# Walking through a minibinder interface with a MarR family regulator

The target is a DNA-binding MarR family transcriptional regulator from Streptomycetaceae.

Target sequence: MNETARQGSSAVGRDDEGRGGVGQGDAGESGLDPAEVARLRLVIARLNRHLMQASDRQEFTFAQQSALARIEEHGPVRLGELAAMERVAAPSLTRTVASLVEARLVNRVPDPSDGRSALVELAPEGVELLAHIRRRRSELLARRTAALTEPERRTLMAALPVLERLVSFDL

Starting minibinder: MIKQTENSLKVENVRLYYTKNKDYPGKGGYLVAAFGDTVFVVNKDNKEEFLEEVLEYAKDLPESDRKIVEEFVKEKLSL

Predicted complex (target, then binder):
Amino acid sequence: MNETARQGSSAVGRDDEGRGGVGQGDAGESGLDPAEVARLRLVIARLNRHLMQASDRQEFTFAQQSALARIEEHGPVRLGELAAMERVAAPSLTRTVASLVEARLVNRVPDPSDGRSALVELAPEGVELLAHIRRRRSELLARRTAALTEPERRTLMAALPVLERLVSFDL
Amino acid sequence: MIKQTENSLKVENVRLYYTKNKDYPGKGGYLVAAFGDTVFVVNKDNKEEFLEEVLEYAKDLPESDRKIVEEFVKEKLSL
């Protein structure tokens, strides 16, 4: 019989009175509680998916688009240095960049400080592709935020500095 | 900080990217200027306007940096 599996619950472990919330879900001591963390993760992931879908160019993978953006930010740069910055395996990044060179979105140019080395940088076509992608994503956000109430937009804007800090932590 | 290769120049908010015109040898090249999300593309009819626009975005740079930007554009566009 099996309904008897209910015993332990009866009682015990229940010191309900006055238990301090030490180390649990309180403000400022431990950060967000697990449910809040899960909610934040889910919301960020869903928003990112919508941005990706808004600018999806089926001929270019996530890795290619990410590499373009990193090359825009850090280029002209040696491929090995870029791989280190992105914390990715150099062979994988090399294949992605080679595909971007073949597509004429990225160029290899001589390194002025070391003629035997090459730097990677955006080609003009890569700059235009990134600008197109960013315009599509901005258009999505403009539409979605226009559907908010004015107080909701203010709340969203007030949160941006906090999100920027989250992105900047090197933990 | 100024970063330059034979085909690109970055000075603060001014980003210039060049490639030779592979479809029309002898017709110069393909030059793009980026300022954040704003992008200008040169063509045969707007070379002087392109330079003026780039220099307007460069107006707050030190004069020596503006000269580097100006010279890069003039060289690539044969102005």
């Amino acid at each position: 019989m099996n309904e008897t599996a209910r015993q332990g619950s009866s009682a015990v472990g229940r010191d309900d009175e006055g238990r301090g919330g030490v180390g649990q879900g309180d403000a400022g001591e431990s950060g967000l509680d697990p449910a809040e963390v899960a909610r934040l993760r889910l919301v960020i992931a869903r928003l990112n998916r919508h941005l990706m879908q808004a600018s999806d160019r089926q001929e270019f993978t996530f890795a290619q688009q990410s590499a373009l953006a990193r090359i825009e930010e850090h280029g002209p740069v040696r491929l090995g240095e870029l791989a280190a910055m992105e914390r990715v395996a150099a062979p994988s990044l090399t294949r992605t960049v080679a595909s971007l060179v073949e597509a004429r979105l990225v160029n290899r140019v001589p390194d002025p400080s070391d003629g035997r080395s090459a730097l990677v940088e955006l080609a003009p076509e890569g700059v235009e592709l990134l600008a197109h992608i960013r315009r599509r994503r901005s258009e999505l956000l403009a539409r979605r935020t226009a559907a908010l109430t004015e107080p909701e937009r203010r709340t969203l804007m007030a949160a941006l500095p906090v999100l920027e800090r989250l992105v900047s932590f090197d933990l | 900080m100024i970063k330059q290769t034979e085909n690109s120049l970055k000075v603060e908010n001014v980003r210039l990217y060049y490639t030779k015109n592979k479809d029309y040898p002898g017709k110069g090249g393909y030059l793009v200027a980026a300022f954040g999300d704003t992008v200008f593309v040169v063509n045969k009819d707007n070379k002087e306007e392109f330079l003026e626009e780039v220099l307007e975005y460069a107006k707050d740079l030190p004069e020596s940096d503006r000269k580097i930007v100006e010279e890069f554009v003039k060289e690539k566009l044969s102005l």

Nothing here was measured in an experiment; all structures and binding effects are computed predictions.

## Around target Glu121 and Pro124

The first candidate is S8R/Y30F. In the starting binder, our initial template, Ser8 hydrogen-bonds to target Glu121, while Tyr30 rests against target Pro124 and Glu125 and hydrogen-bonds to Glu128. The pair is predicted to diminish binding greatly, and no reliable bound arrangement emerges. Arginine may be too long to replace serine, and phenylalanine lacks tyrosine's hydroxyl, but the two effects cannot be separated.

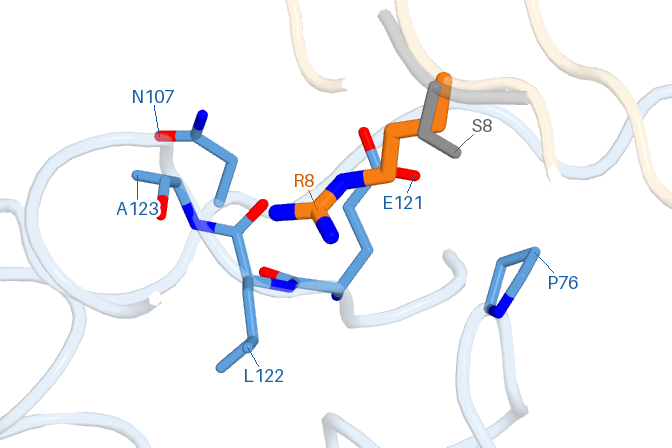
S8R laid onto the earlier design's pose near target Pro76 and Glu121, with the old side chain gray, the new one orange and target residues blue. Only one of the repeated predictions is pictured each time, with dashes for its possible hydrogen bonds; the text goes by what most predictions agree on, which may be fewer bonds.

Next, Y17F removes the hydroxyl from binder Tyr17, which lies against target Leu122, Pro124 and Val127. The predicted effect is strongly negative, and again the binder cannot be placed with confidence. The contacts do not explain this, since phenylalanine should also suit these nonpolar neighbors.

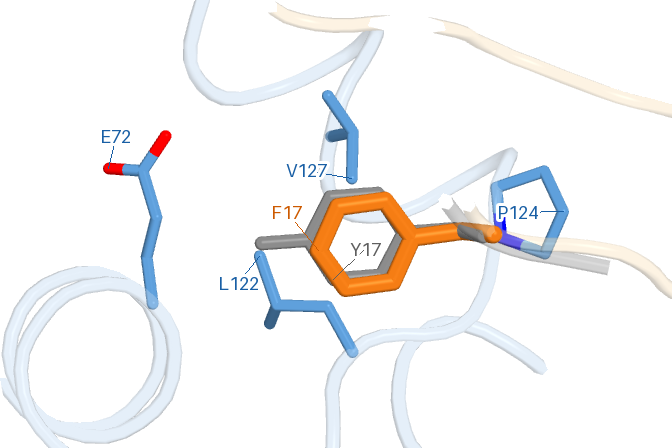
Y17F beside target Glu72, Leu122, Pro124 and Val127.

T5K/V41I alters a loop and the fifth strand. Binder Thr5 meets target Pro76 and Val109 and hydrogen-bonds to Glu121, while binder Val41 leans on target Glu128. This candidate comes out far behind in the prediction, with no dependable pose. Lysine complements glutamate in charge, but may be unable to reproduce threonine's compact fit. The bulkier isoleucine could also contribute.

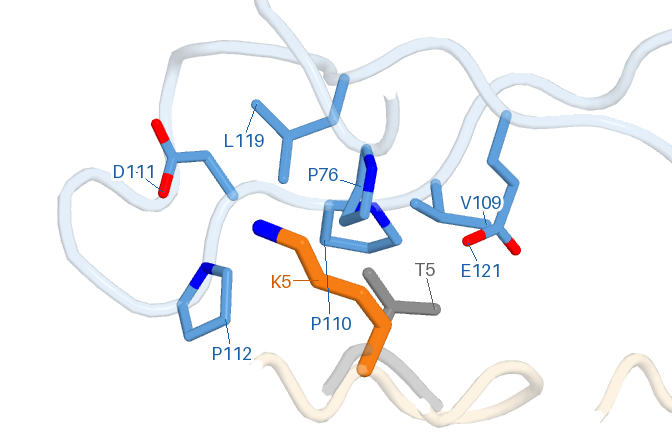
T5K overlaid on the earlier design's pose, near target Pro76, Val109 and Glu121.

A34Q enlarges binder Ala34, a fourth-strand residue that only grazes target Val127. The mutation is predicted to be highly deleterious. With no trustworthy complex to inspect, we can only suppose that a long polar side chain fits poorly beside this hydrophobic spot.

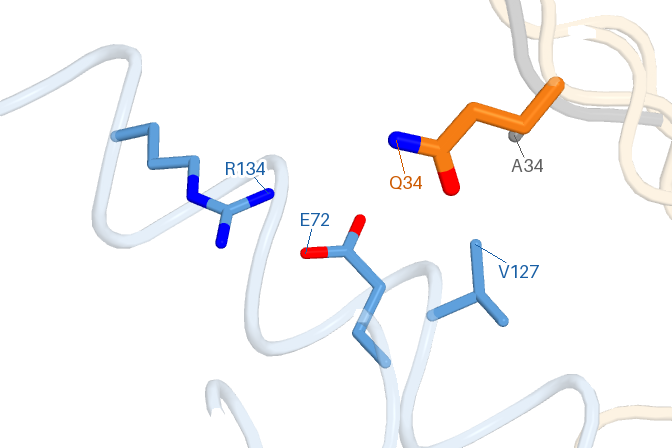
A34Q overlaid on the earlier design's pose, with target Glu72, Val127 and Arg134.

## Binder loops and neighboring strands

Y24V replaces binder Tyr24, a loop residue with no persistent target contact. It is predicted to be neutral, so the starting design remains the template. Valine does not engage the target either, which probably explains the indifference.

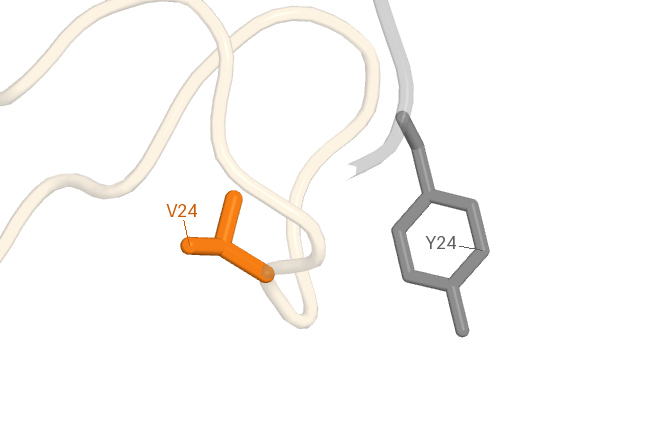
Y24V with the old binder laid onto the new pose and no target residue close enough to draw.

In T19S/V41K, the binder residues replaced are Thr19, on the third strand against target Pro124, and Val41, against target Glu128. Together the mutations are predicted to boost binding, and both enter the template. Binder Ser19 still meets Pro124, Lys41 only brushes Glu128, and binder Val39 gains contact with target Val127. Lysine may suit the acidic surroundings, or the smaller serine may let the sheet settle differently. Neither is tested alone.

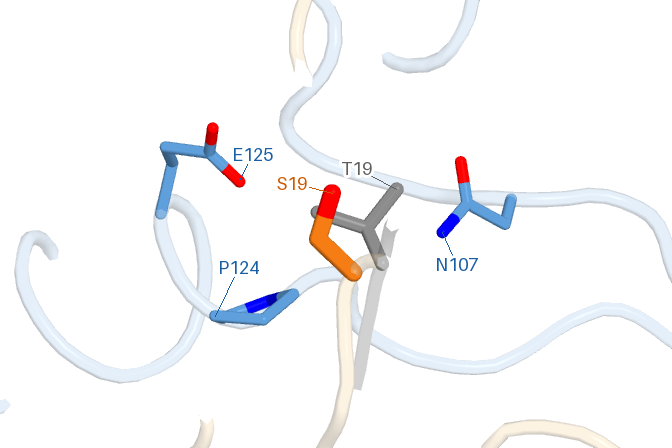
T19S next to target Asn107, Pro124 and Glu125.

E6K reverses the charge of binder Glu6, a loop residue in glancing contact with target Val109. Predicted binding is essentially unchanged, and the mutation is not kept. The lysine finds no lasting partner, suggesting that charge matters little here.

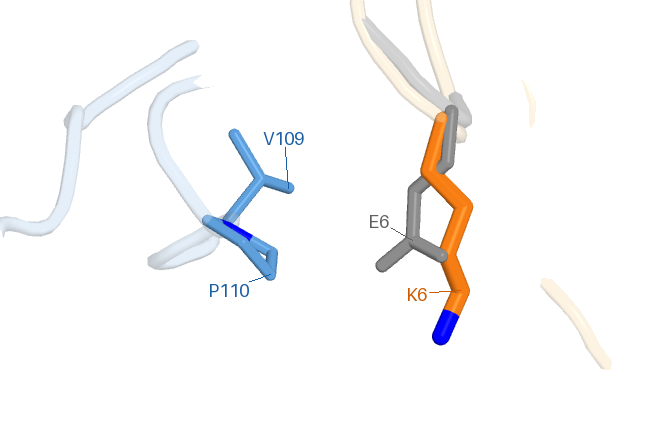
E6K near target Val109 and Pro110.

## The sheet facing target Pro124 to Glu128

Y30V/A34G shrinks two side chains on the fourth strand. In the current template, binder Tyr30 lies against target Pro124 and Glu125 and hydrogen-bonds to the latter's backbone, while binder Ala34 skims target Val127. The candidate comes out behind in the prediction. Val30 retains only Pro124 and Gly34 has no stable contact, although binder Arg15 gains a salt bridge to target Glu72. Lost packing may be responsible, as may glycine's tendency to destabilize a strand.

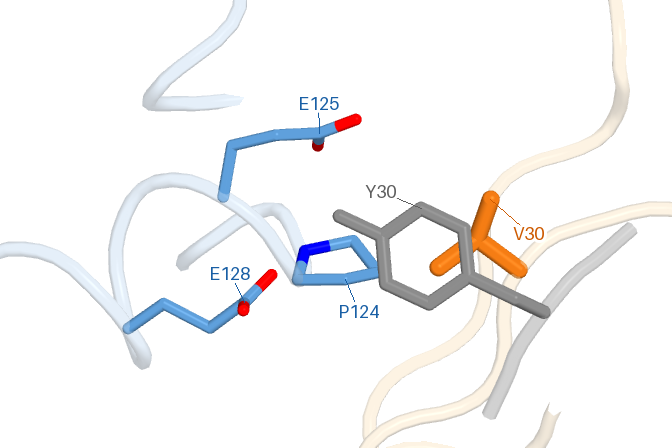
Y30V with target Pro124, Glu125 and Glu128.

Y17H/V32M changes the middle of the sheet, where binder Tyr17 covers target Leu122, Pro124 and Val127, and binder Val32 meets target Pro124, Val127 and Glu128. The prediction is for sharply diminished binding. His17 keeps Pro124 and Val127 and hydrogen-bonds to the Leu122 backbone, while Met32 keeps valine's partners. Polar contacts appear elsewhere, but binder Tyr30 and Val39 lose their packing against target Glu125 and Val127, respectively. A smaller, more polar ring or a longer methionine may disturb the hydrophobic fit. Notice that new hydrogen bonds do not guarantee a better prediction.

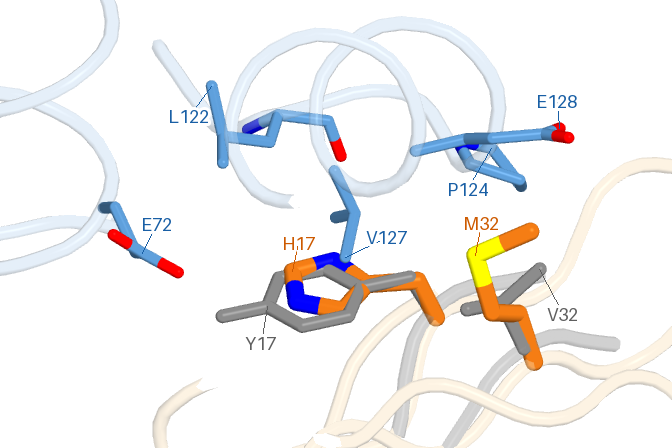
Y17H/V32M facing target Leu122, Pro124, Val127 and Glu128.

Y18V acts on binder Tyr18, which has only marginal contact with target Pro124. The predicted effect is negative. Valine lightly touches target Asn107 and Pro124, and contacts shift elsewhere. Gains include a salt bridge from binder Lys41 to target Glu128, while binder Tyr30, Val32 and Val39 lose packing against target Glu125, Glu128 and Ala131, respectively. Tyr18 may therefore act indirectly, by helping to position the sheet.

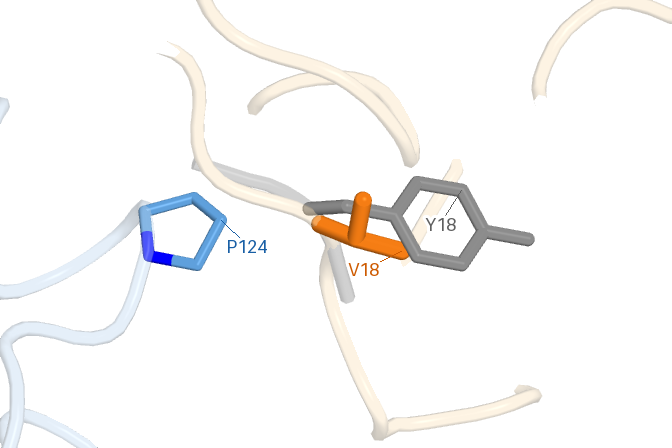
Y18V beside target Pro124.

D23N/Y30W removes the charge of binder Asp23, a loop residue just reaching target Arg104, and enlarges binder Tyr30, which sits on target Pro124 and Glu125. This combination is predicted to be deleterious, leaving the template as it is. Asn23 still just reaches Arg104, but Trp30 merely grazes Pro124 and loses the hydrogen bond to the Glu125 backbone. Binder Arg15 and Lys41 gain salt bridges, evidently without compensating. Tryptophan may be too bulky here, though the lost charge near arginine could matter too.

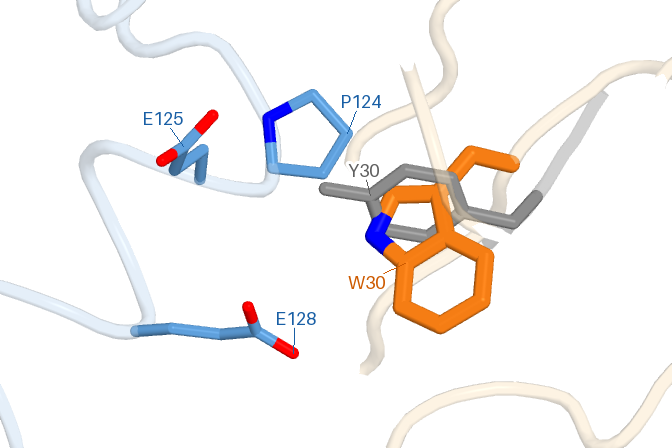
Y30W alongside target Pro124, Glu125 and Glu128.

## The target's Gly75–Pro76 loop and its surroundings

K10M/Y17F revisits the aromatic mutation with a partner on the second strand. Binder Lys10 hydrogen-bonds to the backbone of target Glu72 and Gly75, and binder Tyr17 contacts target Leu122, Pro124 and Val127. The pair comes out level in the prediction and is not adopted. Met10 trades the hydrogen bonds for packing against target Pro76, while Phe17 preserves the ring's contacts.

Compare this with the large predicted loss from Y17F alone in the starting design. Methionine may offset a cost, or the newer template may tolerate phenylalanine better. Either way, the hydroxyl is not needed in every context.

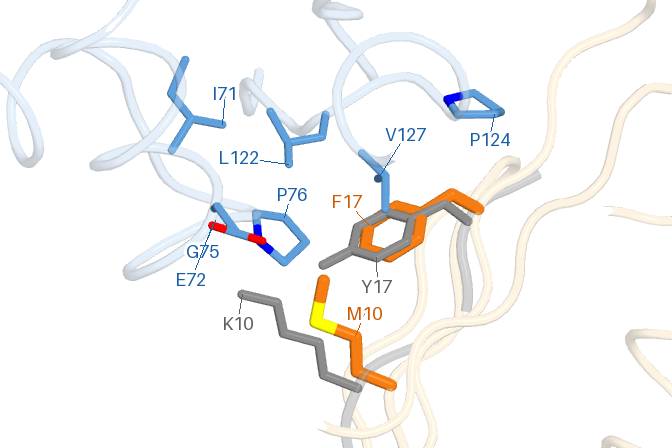
K10M/Y17F among target Glu72, Gly75, Pro76, Leu122, Pro124 and Val127.

K10I changes only binder Lys10, removing the amino group that bonds to the backbone of target Glu72 and Gly75. It is predicted to be beneficial and joins the template. Ile10 makes just light contact with target Gly75 and Pro76, but binder Arg15 now lies against Glu72 and forms a salt bridge with it. Isoleucine favors strands, and removing lysine may free Glu72 for arginine. That bridge also appears in unsuccessful candidates, however, so it is not sufficient by itself.

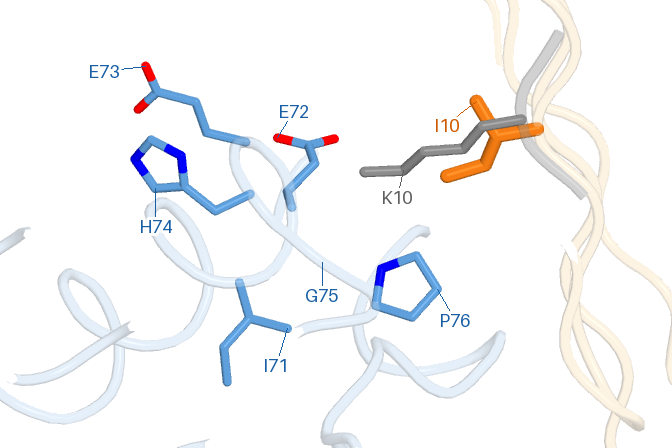
K10I next to target Glu72, Gly75 and Pro76.

S8T/Y30Q returns to binder Ser8, hydrogen-bonded to target Glu121, and binder Tyr30, which in this template touches target Pro124 and hydrogen-bonds to Glu128. The candidate comes out ahead in the prediction and becomes the template. Thr8 keeps the Glu121 bond and adds packing against target Pro76, plausibly through its extra methyl group. Gln30 retains Pro124 without the Glu128 bond. An aromatic ring is thus dispensable at binder position 30 in this setting, although neither mutation can take sole credit.

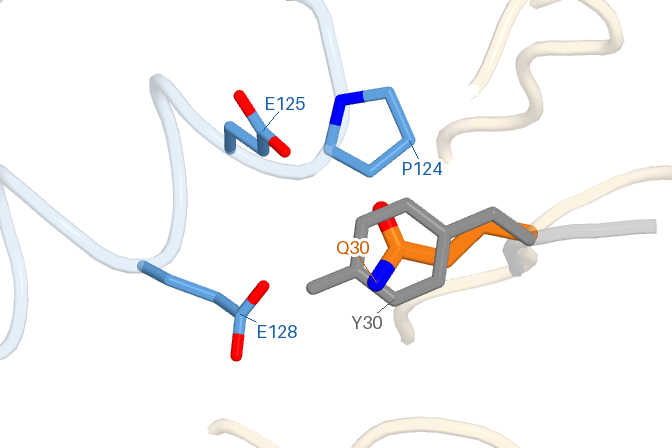
Y30Q near target Pro124, Glu125 and Glu128.

## The patch at target Pro124 and Val127

Y18D/V32T makes two binder positions more polar. Tyr18 brushes target Asn107 and Pro124, while Val32 rests on target Pro124, Val127 and Glu128. The mutations are predicted to diminish binding. Asp18 hardly reaches Pro124, and Thr32 keeps only that partner. Binder Ser19 and Gln30 lose their Pro124 packing, even as binder Asn7 and Lys20 gain hydrogen bonds. Threonine resembles valine in shape, so its hydroxyl may be unwelcome beside Val127; aspartate, a poor strand former, could also unsettle the sheet.

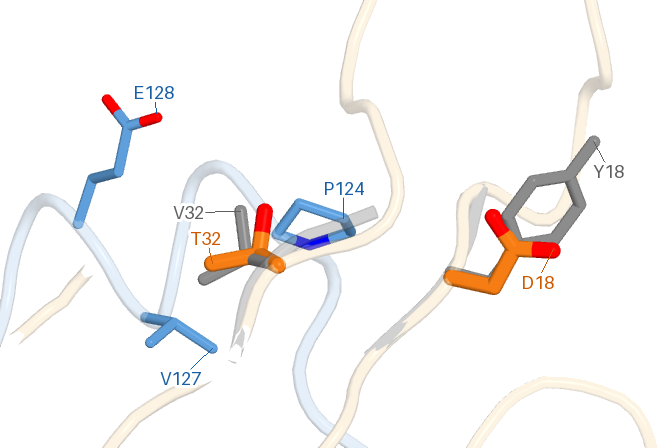
Y18D/V32T with target Pro124, Val127 and Glu128.

Y17N/Q30I replaces binder Tyr17, over target Leu122, Pro124 and Val127, and binder Gln30, against Pro124. The predicted effect is large and negative, so neither is kept. Asn17 still touches Pro124 and Val127 and hydrogen-bonds to the Leu122 backbone, Ile30 keeps Pro124, and binder Ser19 gains a hydrogen bond to target Asn107. The resemblance to the histidine candidate suggests that a backbone bond poorly replaces a broad ring's packing, though both candidates carry a second mutation.

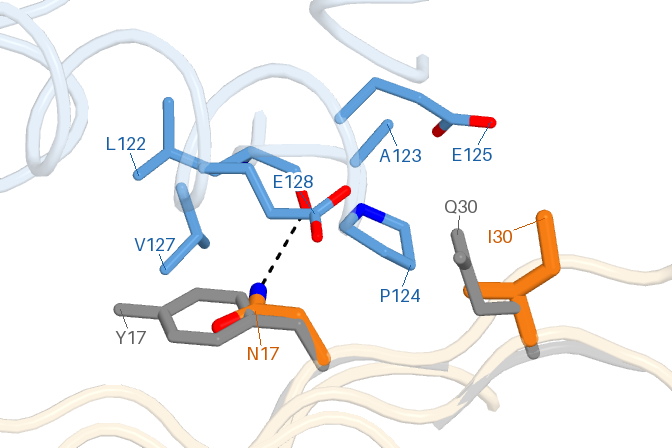
Y17N/Q30I facing target Leu122, Pro124, Glu125 and Val127.

## The interface as a whole

The best design carries S8T/K10I/T19S/Y30Q/V41K. It comes out far ahead of the start in the prediction, with a confidently modelled interface.

Final sequence: MIKQTENTLIVENVRLYYSKNKDYPGKGGQLVAAFGDTVFKVNKDNKEEFLEEVLEYAKDLPESDRKIVEEFVKEKLSL

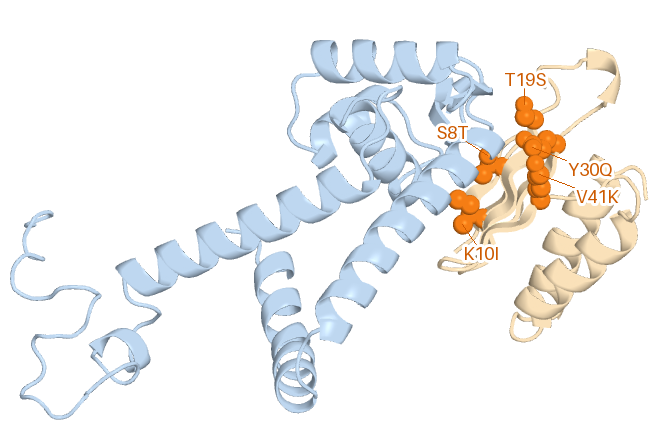
The final complex, with the target pale blue, the binder pale orange and side chains that differ from the start as orange spheres.

The predictions favor a sheet that covers target Leu122, Pro124, Val127 and Ala131 with nonpolar surface: tyrosine at binder position 17, valine at 32 and the unvaried Val39. Nearby, they favor short hydroxyl-bearing side chains, with binder Thr5 and Thr8 each hydrogen-bonding to target Glu121 while touching Pro76.

Isoleucine is preferred over lysine at binder position 10, the only gain traced to a single mutation. Binder Ser19, Gln30 and Lys41 are favored as parts of paired changes. In the final model, binder Arg15, Asp23 and Asp37 add salt bridges to target Glu72, Arg104 and Arg134, respectively, although Arg15 also lies near the like-charged Arg134.

The predictions argue against glutamine at binder position 34 and against replacing Tyr18, and they accept phenylalanine at 17 in only one setting. With less certainty, because the evidence comes from pairs, they disfavor long basic side chains at 5 and 8, smaller polar ones at 17, tryptophan or purely hydrophobic replacements at 30, methionine or threonine at 32, and glycine at 34. Overall, they favor preserving the close fit around target Pro124 and Val127 over collecting extra polar contacts.